Student: The target is the LPS export ABC transporter periplasmic protein LptC from Nitrosomonadaceae: MLTFFMDKTGIQSPSSEKNSKNSNSDKNFDYVIENFSTISVNHSSKAHYLISAEKMLRYTGDDATYLDQASLIDTTPGKSLMRVRADQAKLSGNNNDVLLNGNVVVLRPDENGNEMTMTTSFLHILPNDEIARTDKPVTITEKNTTINTTGIEIDDRNRITTLLSRVKVIHEKIR

The starting minibinder is: MERYEADLDPDEDEDGEGNATMTVKSEGDGYQVSIESDNPDLEYDAETLAEVLEAAASVLNRMFN

Here is the predicted structure of the unmutated complex.
Amino acid sequence: MLTFFMDKTGIQSPSSEKNSKNSNSDKNFDYVIENFSTISVNHSSKAHYLISAEKMLRYTGDDATYLDQASLIDTTPGKSLMRVRADQAKLSGNNNDVLLNGNVVVLRPDENGNEMTMTTSFLHILPNDEIARTDKPVTITEKNTTINTTGIEIDDRNRITTLLSRVKVIHEKIR
Amino acid sequence: MERYEADLDPDEDEDGEGNATMTVKSEGDGYQVSIESDNPDLEYDAETLAEVLEAAASVLNRMFN
């Protein structure tokens, strides 16, 4: 859960001091941060995340945070690393919605150190519901197995994963 | 090396959307897998379906559940 993300990080790192307000568009920037990084700690789940992006943008009158080339790494003590990246991320102002768009990749190591990978064009994470889902094509790969589906819903709270339609599986069994 | 392949919605071009769903739920030390389909015309033998379902459910359970 990312409820305290913005409160724990404060405002921004001034290492790339560029406080520009763009008044030439329909949306006015409050500011842009380049090479953004923050650490998020969720008090309810004790989850620890390192969130980074090449750019972080805030617009006047918009409570959402926009990230370019976003990366999220689950650094929770005692858990295997899970890494997520996307071309763009939008974090809602109330932290109830995380929208990942463009070349979305989720990586998790298996017990042998090989990575299991999920790719899609869009992923909607609902932290309060502990759900991640998309209605777009998804490919999941492991060394010997490839899974394709259109749509997936991952319910972490109930430990249920559902492949929604057009499921195809290829598996190589090694003897 | 043996290769198994199954497409649970093979005729999706015939007016129907693919509607087979696959669900994996983690329970205790293992997991349950189920498939629901309105078009159960699967042309794979039992060994192929068993290998495919076991492999997919194992990956999904280890990655997400």
């Amino acid at each position: 859960m990312l409820t305290f993300f913005m409160d724990k990080t404060g405002i921004q790192s001034p290492s790339s001091e560029k406080n520009s307000k763009n008044s030439n568009s329909d949306k006015n920037f409050d500011y842009v941060i380049e090479n953004f990084s923050t650490i998020s700690v969720n008090h309810s789940s004790k989850a620890h995340y390192l969130i980074s992006a090449e750019k972080m943008l805030r617009y006047t009158g918009d409570d959402a945070t926009y990230l370019d080339q976003a990366s999220l790494i689950d650094t929770t003590p005692g858990k295997s690393l899970m890494r997520v990246r996307a071309d763009q991320a939008k974090l809602s102002g109330n932290n109830n919605d995380v929208l990942l768009n463009g070349n979305v990749v989720v990586l998790r190591p298996d017990e042998n150190g090989n990575e299991m990978t999920m790719t899609t064009s869009f992923l909607h994470i609902l932290p309060n519901d502990e759900i991640a889902r998309t209605d777009k094509p998804v490919t999941i790969t492991e060394k010997n197995t490839t899974i394709n589906t259109t749509g997936i819903e991952i319910d972490d709270r109930n430990r249920i994963t559902t492949l929604l339609s057009r499921v195809k599986v290829i598996h190589e069994k090694i003897r | 090396m043996e290769r198994y392949e199954a497409d649970l919605d093979p005729d999706e071009d015939e007016d129907g959307e693919g509607n087979a769903t696959m669900t994996v739920k983690s329970e205790g030390d293992g997991y349950q897998v189920s498939i629901e389909s309105d078009n159960p015309d699967l042309e794979y033998d039992a060994e192929t379906l068993a290998e495919v379902l076991e492999a997919a459910a194992s990956v999904l359970n280890r990655m997400f559940n």

Tutor: All the structures and binding outcomes here are computed predictions, not measurements.

Student: The first step is Q32T, at a position on the binder's third strand with no steady target contact. Tell me whether it affects binding.

Tutor: It doesn't appear to, in the prediction. Threonine makes no steady contact either, which probably explains it. The starting design remains the baseline.

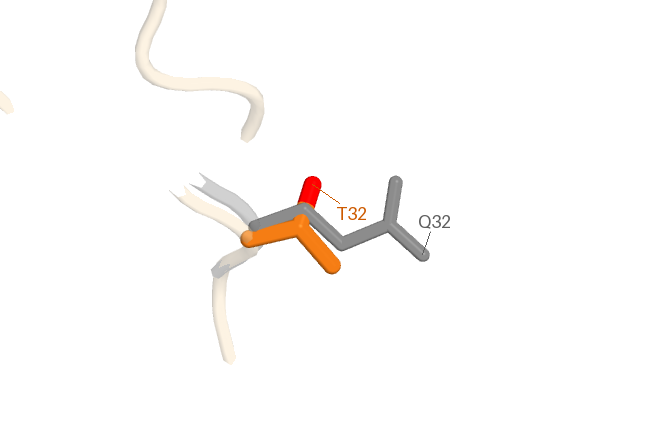
Q32T, with no target residue near enough to draw; close-ups show old side chains in gray, new ones in orange and target residues in blue. In every panel, a dashed line is a polar contact in that particular model; the text counts only contacts that most of the models share.

Student: E51, on the binder's second helix, forms a salt bridge with target K173. What's the verdict on E51R?

Tutor: Unfavourable, with weaker predicted binding. Arginine puts a positive charge beside that lysine, likely turning attraction into repulsion. We keep the glutamate.

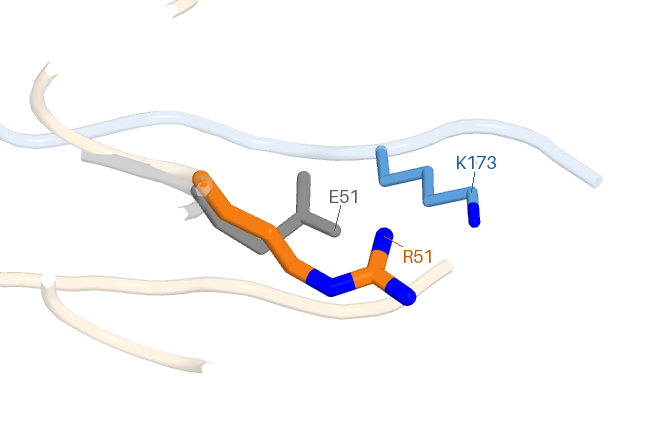
E51R beside target K173.

Student: N61, further along that helix, has no lasting contact with the target. What happens with N61H?

Tutor: Predicted binding improves. Histidine only grazes target R159, while binder G28 gains a backbone hydrogen bond to R159 and binder F64 settles against target T161. Binder N65 loses some hydrogen bonds, so the benefit may come from a local rearrangement. N61H joins the baseline.

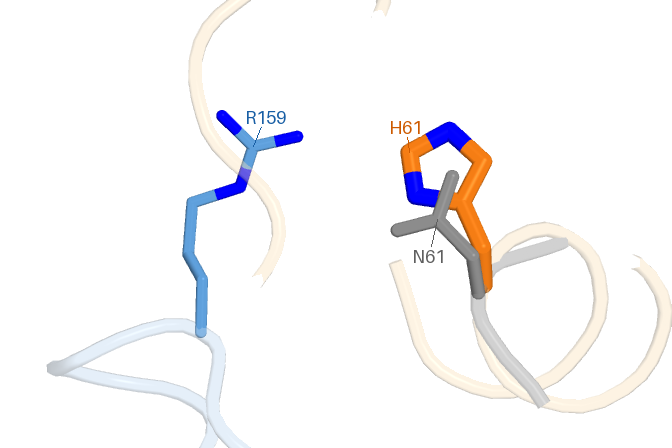
N61H with target R159.

Student: On the same helix, A56 rests against target I147 and V169, and L60 against I147, T161 and L163. Should A56R/L60K keep, gain or lose binding?

Tutor: It's predicted to lose a great deal. The binder shifts, its R56 reaching target E142 and hydrogen-bonding to T145, while K60 finds no steady partner. Long, charged side chains probably suit this largely hydrophobic patch poorly, though neither mutation can be singled out.

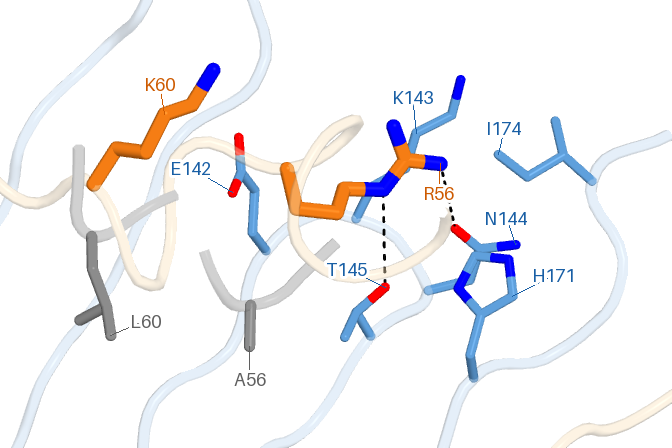
A56R/L60K near target E142, T145 and H171, with the old binder laid onto the new pose.

Student: Binder loop residue D9 lies against target R166 and hydrogen-bonds to its backbone, and E51 pairs with K173. Would you expect D9E/E51V to loosen the hold?

Tutor: Yes, the modelled hold loosens. E9 still touches R166 but loses the hydrogen bond, perhaps because it is too long, and valine cannot form the salt bridge. Either loss could contribute, so the baseline stands.

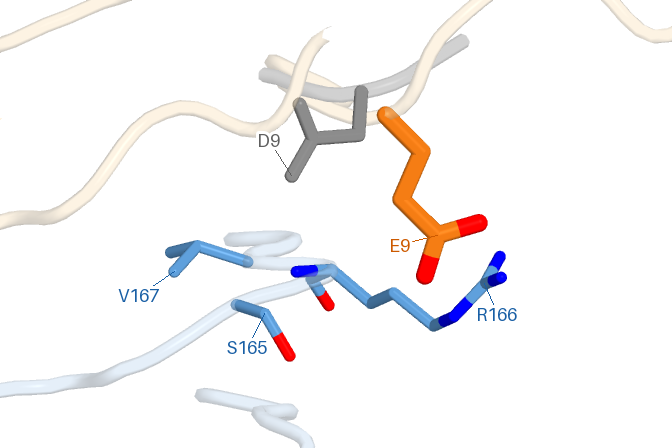
D9E with target S165, R166 and V167.

Student: E5, on the binder's first strand, touches target I170 and forms a salt bridge with K168. Loop residue E12 has no steady contact in this baseline. Tell me whether E5R/E12S affects binding.

Tutor: It seems to: predicted binding weakens. R5 keeps only the I170 contact, and S12 finds no partner. A positive charge near K168 is a plausible cause, but it isn't tested alone.

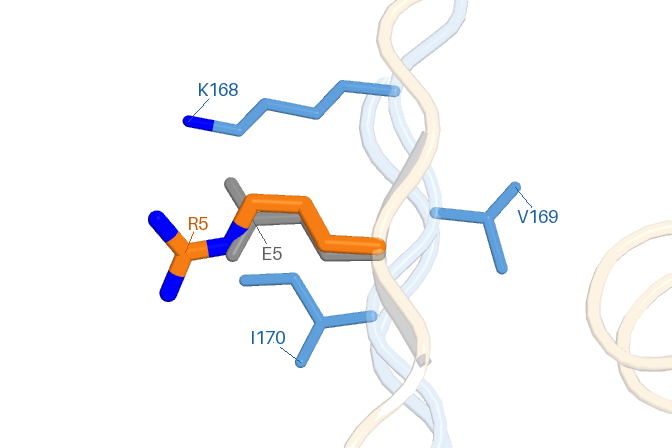
E5R with target K168, V169 and I170.

Student: Binder Y4 pairs its backbone with target H171 and leans on K173, while binder R62 touches target M116 and forms a salt bridge with E142. What's the verdict on Y4W/E12M/R62V?

Tutor: Unfavourable: binding is predicted to weaken. W4 keeps the pairing, M12 brushes target R166, and V62 meets target R108, D110 and M116. However, the salt bridge goes, and binder M63 slips off target V106 and T117. Those losses may outweigh the added packing.

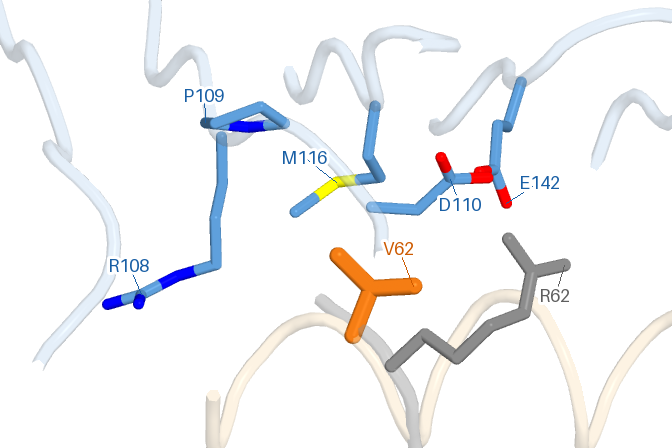
R62V among target R108, D110, M116 and E142.

Student: In the binder's loops, L8 sits against target V167 and pairs with its backbone, and G28 hydrogen-bonds to target R159, which H61 grazes. What happens with L8A/G28H/H61F?

Tutor: Predicted binding gets much weaker, and the binder can't be placed with confidence. Trimming the leucine or replacing a flexible glycine could unsettle those loops, but there are no reliable contacts to explain the result.

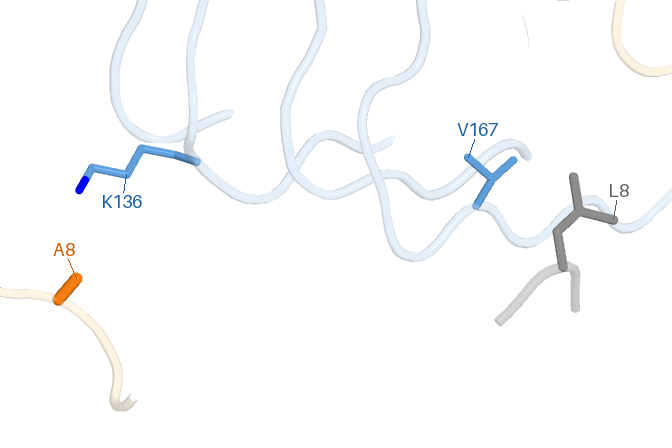
L8A near target K136 and V167, with the variant laid onto the earlier pose.

Student: Back to L60, nestled against target I147, T161 and L163. Is L60A expected to keep, gain or lose binding?

Tutor: It's expected to lose binding. Alanine reaches only T161, leaving both hydrophobic partners behind. Together with the lysine variant, this suggests the position needs nonpolar bulk, so leucine stays.

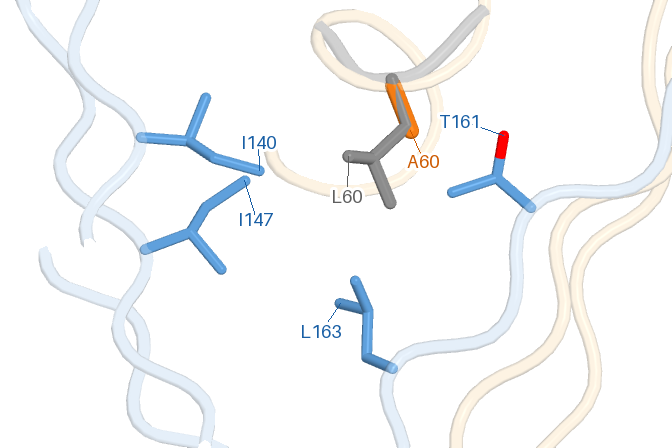
L60A with target I140, I147, T161 and L163.

Student: Binder loop residue A20 lightly touches target L163, L164, S165 and V167, and E51 still pairs with K173. Would you expect A20V/E51Q to loosen the hold?

Tutor: Yes, it loosens in the prediction. V20 still only skims the target, and neutral Q51 gives up the salt bridge. That loss or a branched side chain in the loop could be responsible.

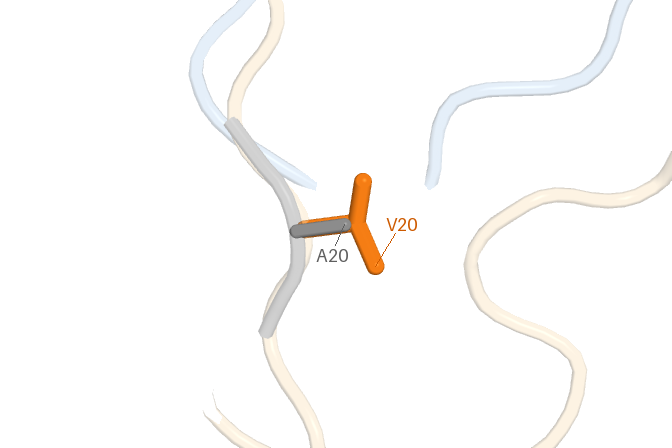
A20V, with no target residue near enough to draw.

Student: Neither E12 nor A46, on the second helix, has a steady target contact, and A20 has only those light ones. Tell me whether E12A/A20G/A46P affects binding.

Tutor: It seems to: predicted binding improves. A12 now rests on target R166, and binder R62 gains a salt bridge with target D110. G20 touches only lightly, and P46 has no steady contact. Smaller residues may let the loop settle, but the credit can't be divided. All three enter the baseline.

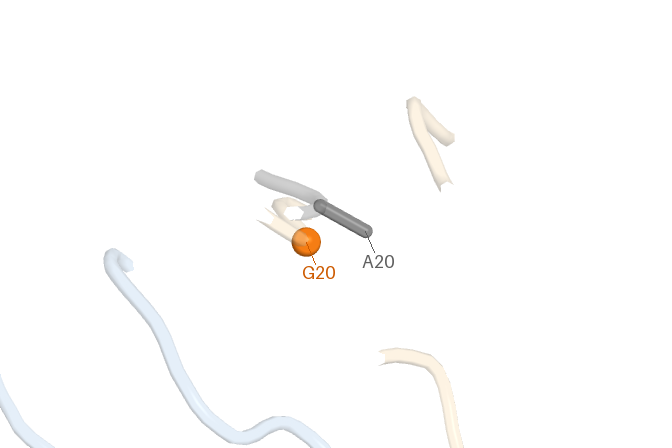
A20G, with no target residue close enough to show.

Student: L8 holds target V167, and T21, on the binder's second strand, lies against target L164. What's the verdict on L8Y/T21W?

Tutor: Very unfavourable, with far weaker predicted binding and no trustworthy placement. Two large aromatic rings might crowd the places where binder and target strands meet, though that is only a guess.

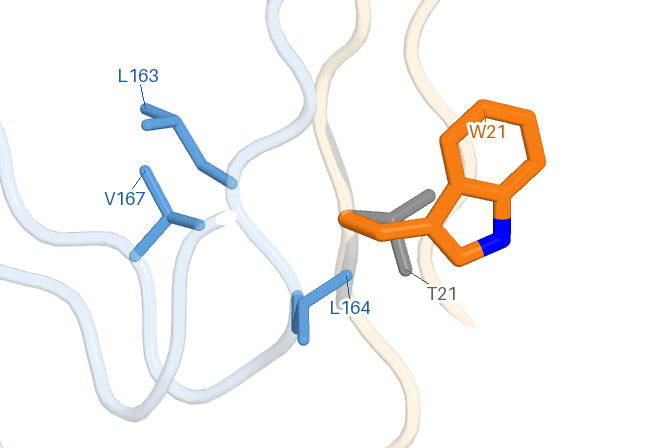
T21W with target L163, L164 and V167.

Student: Binder D7 touches target K168, and G20 skims the target from L163 to V167. What happens with D7S/G20P?

Tutor: Modelled binding gets much weaker. S7 barely reaches K168, P20 skims a shorter stretch, and binder D9 and A12 lose interactions with target R166. Proline's rigid backbone may distort the loop, and removing a negative charge near K168 may also cost something.

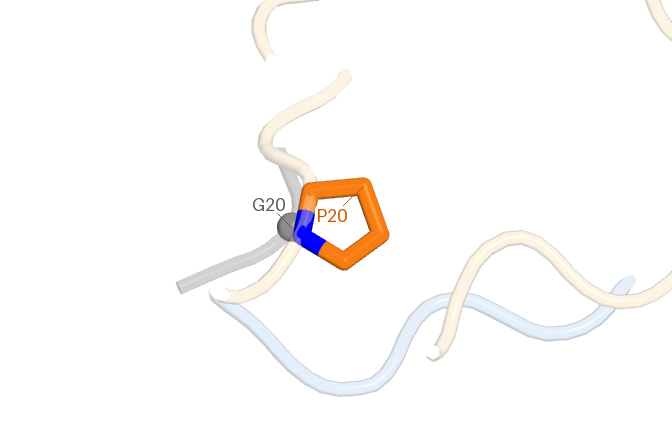
G20P, with no target residue in drawing range.

Student: V59, on the second helix, contacts target E142, T145 and I147. Should V59R keep, gain or lose binding?

Tutor: It's predicted to keep it. Arginine gives up I147 but gains a salt bridge with E142 and a hydrogen bond to T145. At this polar rim of the hydrophobic patch, the trade seems even. The baseline retains valine.

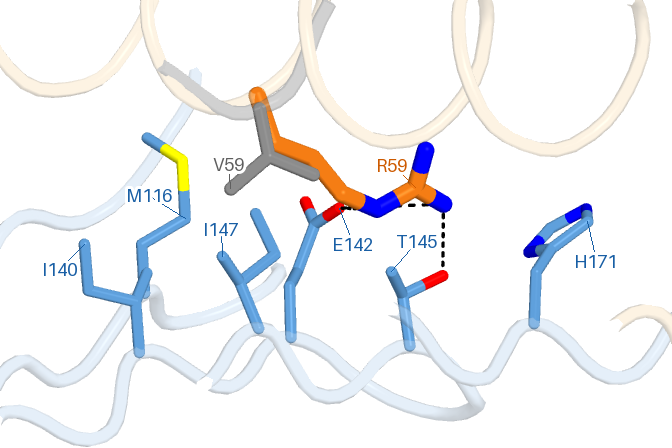
V59R with target E142, T145 and I147.

Student: The binder's M1 lies against target E172 and I174, and L8 against V167. Would you expect M1Q/L8Y to loosen the hold?

Tutor: Yes, the predicted hold loosens greatly. Neither new residue has a steady contact, and binder E2 and Y4 lose their backbone pairing with target K173 and H171. Every variant replacing L8 has fared much worse, which points to that leucine, although it never changes alone.

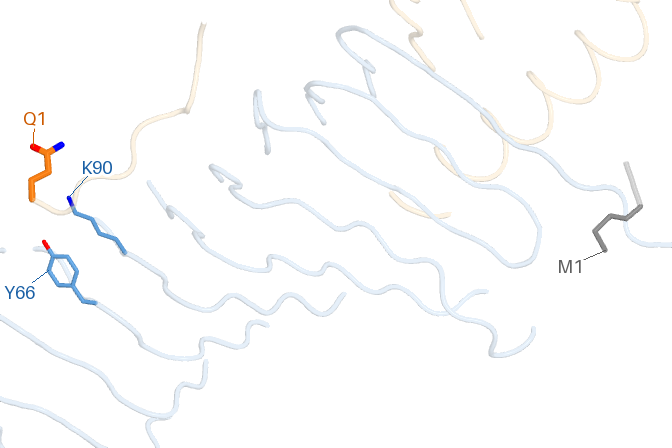
M1Q near target Y66 and K90, with the old binder laid onto the new pose.

Student: E51 has its salt bridge with target K173, and its neighbour V52 touches target V169. Tell me whether E51V/V52A affects binding.

Tutor: It seems to: predicted binding improves, and both join the baseline. V51 just brushes target H171 and K173, and A52 still meets V169. The salt bridge goes, as does the one between binder E5 and target K168, so the contacts don't explain the gain. Alanine might let the helix sit better, but E51V previously came with a different partner and baseline, so we can't credit either alone.

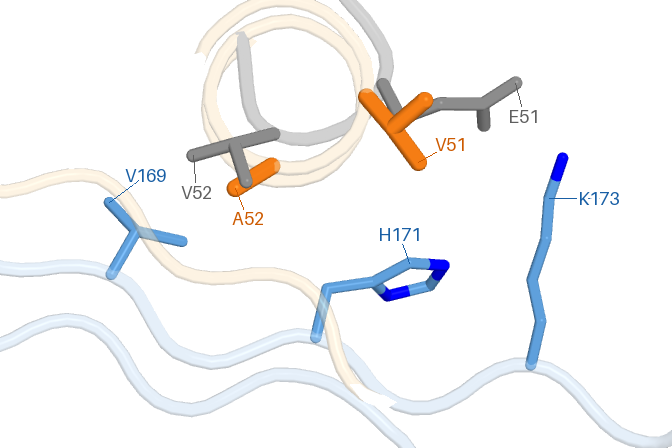
E51V/V52A with target V169, H171 and K173.

Student: Binder M22 rests on target L163 and pairs with its backbone, while V33 and E36, on the third strand, have no steady contact. What's the verdict on M22L/V33I/E36Q?

Tutor: Neutral: predicted binding is about the same. Leucine preserves both interactions, probably because it is similarly sized and nonpolar, and the other two still find no partner. The baseline stays.

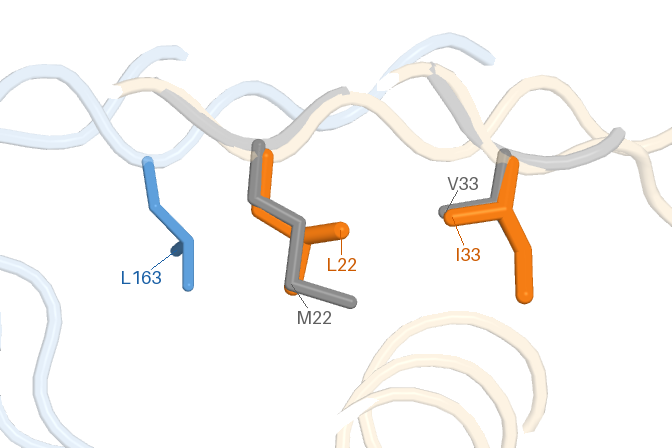
M22L/V33I with target L163.

Student: Which design comes out best overall?

Tutor: The one carrying E12A/A20G/A46P/E51V/V52A/N61H, predicted to bind far better than the start: MERYEADLDPDADEDGEGNGTMTVKSEGDGYQVSIESDNPDLEYDPETLAVALEAAASVLHRMFN

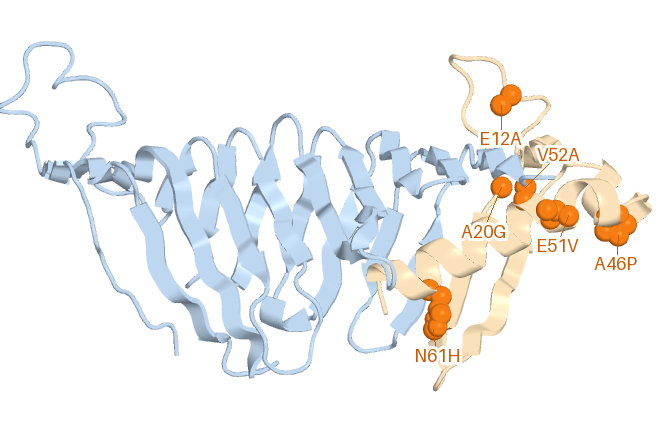
The final complex, with the target pale blue, the binder pale orange and side chains that differ from the start as orange spheres.

Student: What does this target want from a binder?

Tutor: The predictions favour backbone pairing along two target strands: binder positions 2, 4, 6 and 8 with target K173, H171, V169 and V167, and positions 22, 24 and 26 with L163, T161 and R159. Leucine looks safest at 8, while methionine or leucine serves at 22.

They also favour a nonpolar helix face: small alanines at 52 and 56 against target V169, leucine at 60 against I147 and L163, and M63 and F64 around target M118, though those last two are never varied. At the rim, 59 accepts valine or arginine, histidine helps at 61, and R62 pairs with target E142. Near target R166, the best design has aspartate at 9 and small residues at 12 and 20.

The predictions argue against charging the hydrophobic patch, shrinking L60 and putting positive residues beside target K173 or K168, and more tentatively against replacing L8 or putting proline at 20. The salt bridges to those two lysines appear dispensable, since the best design has neither.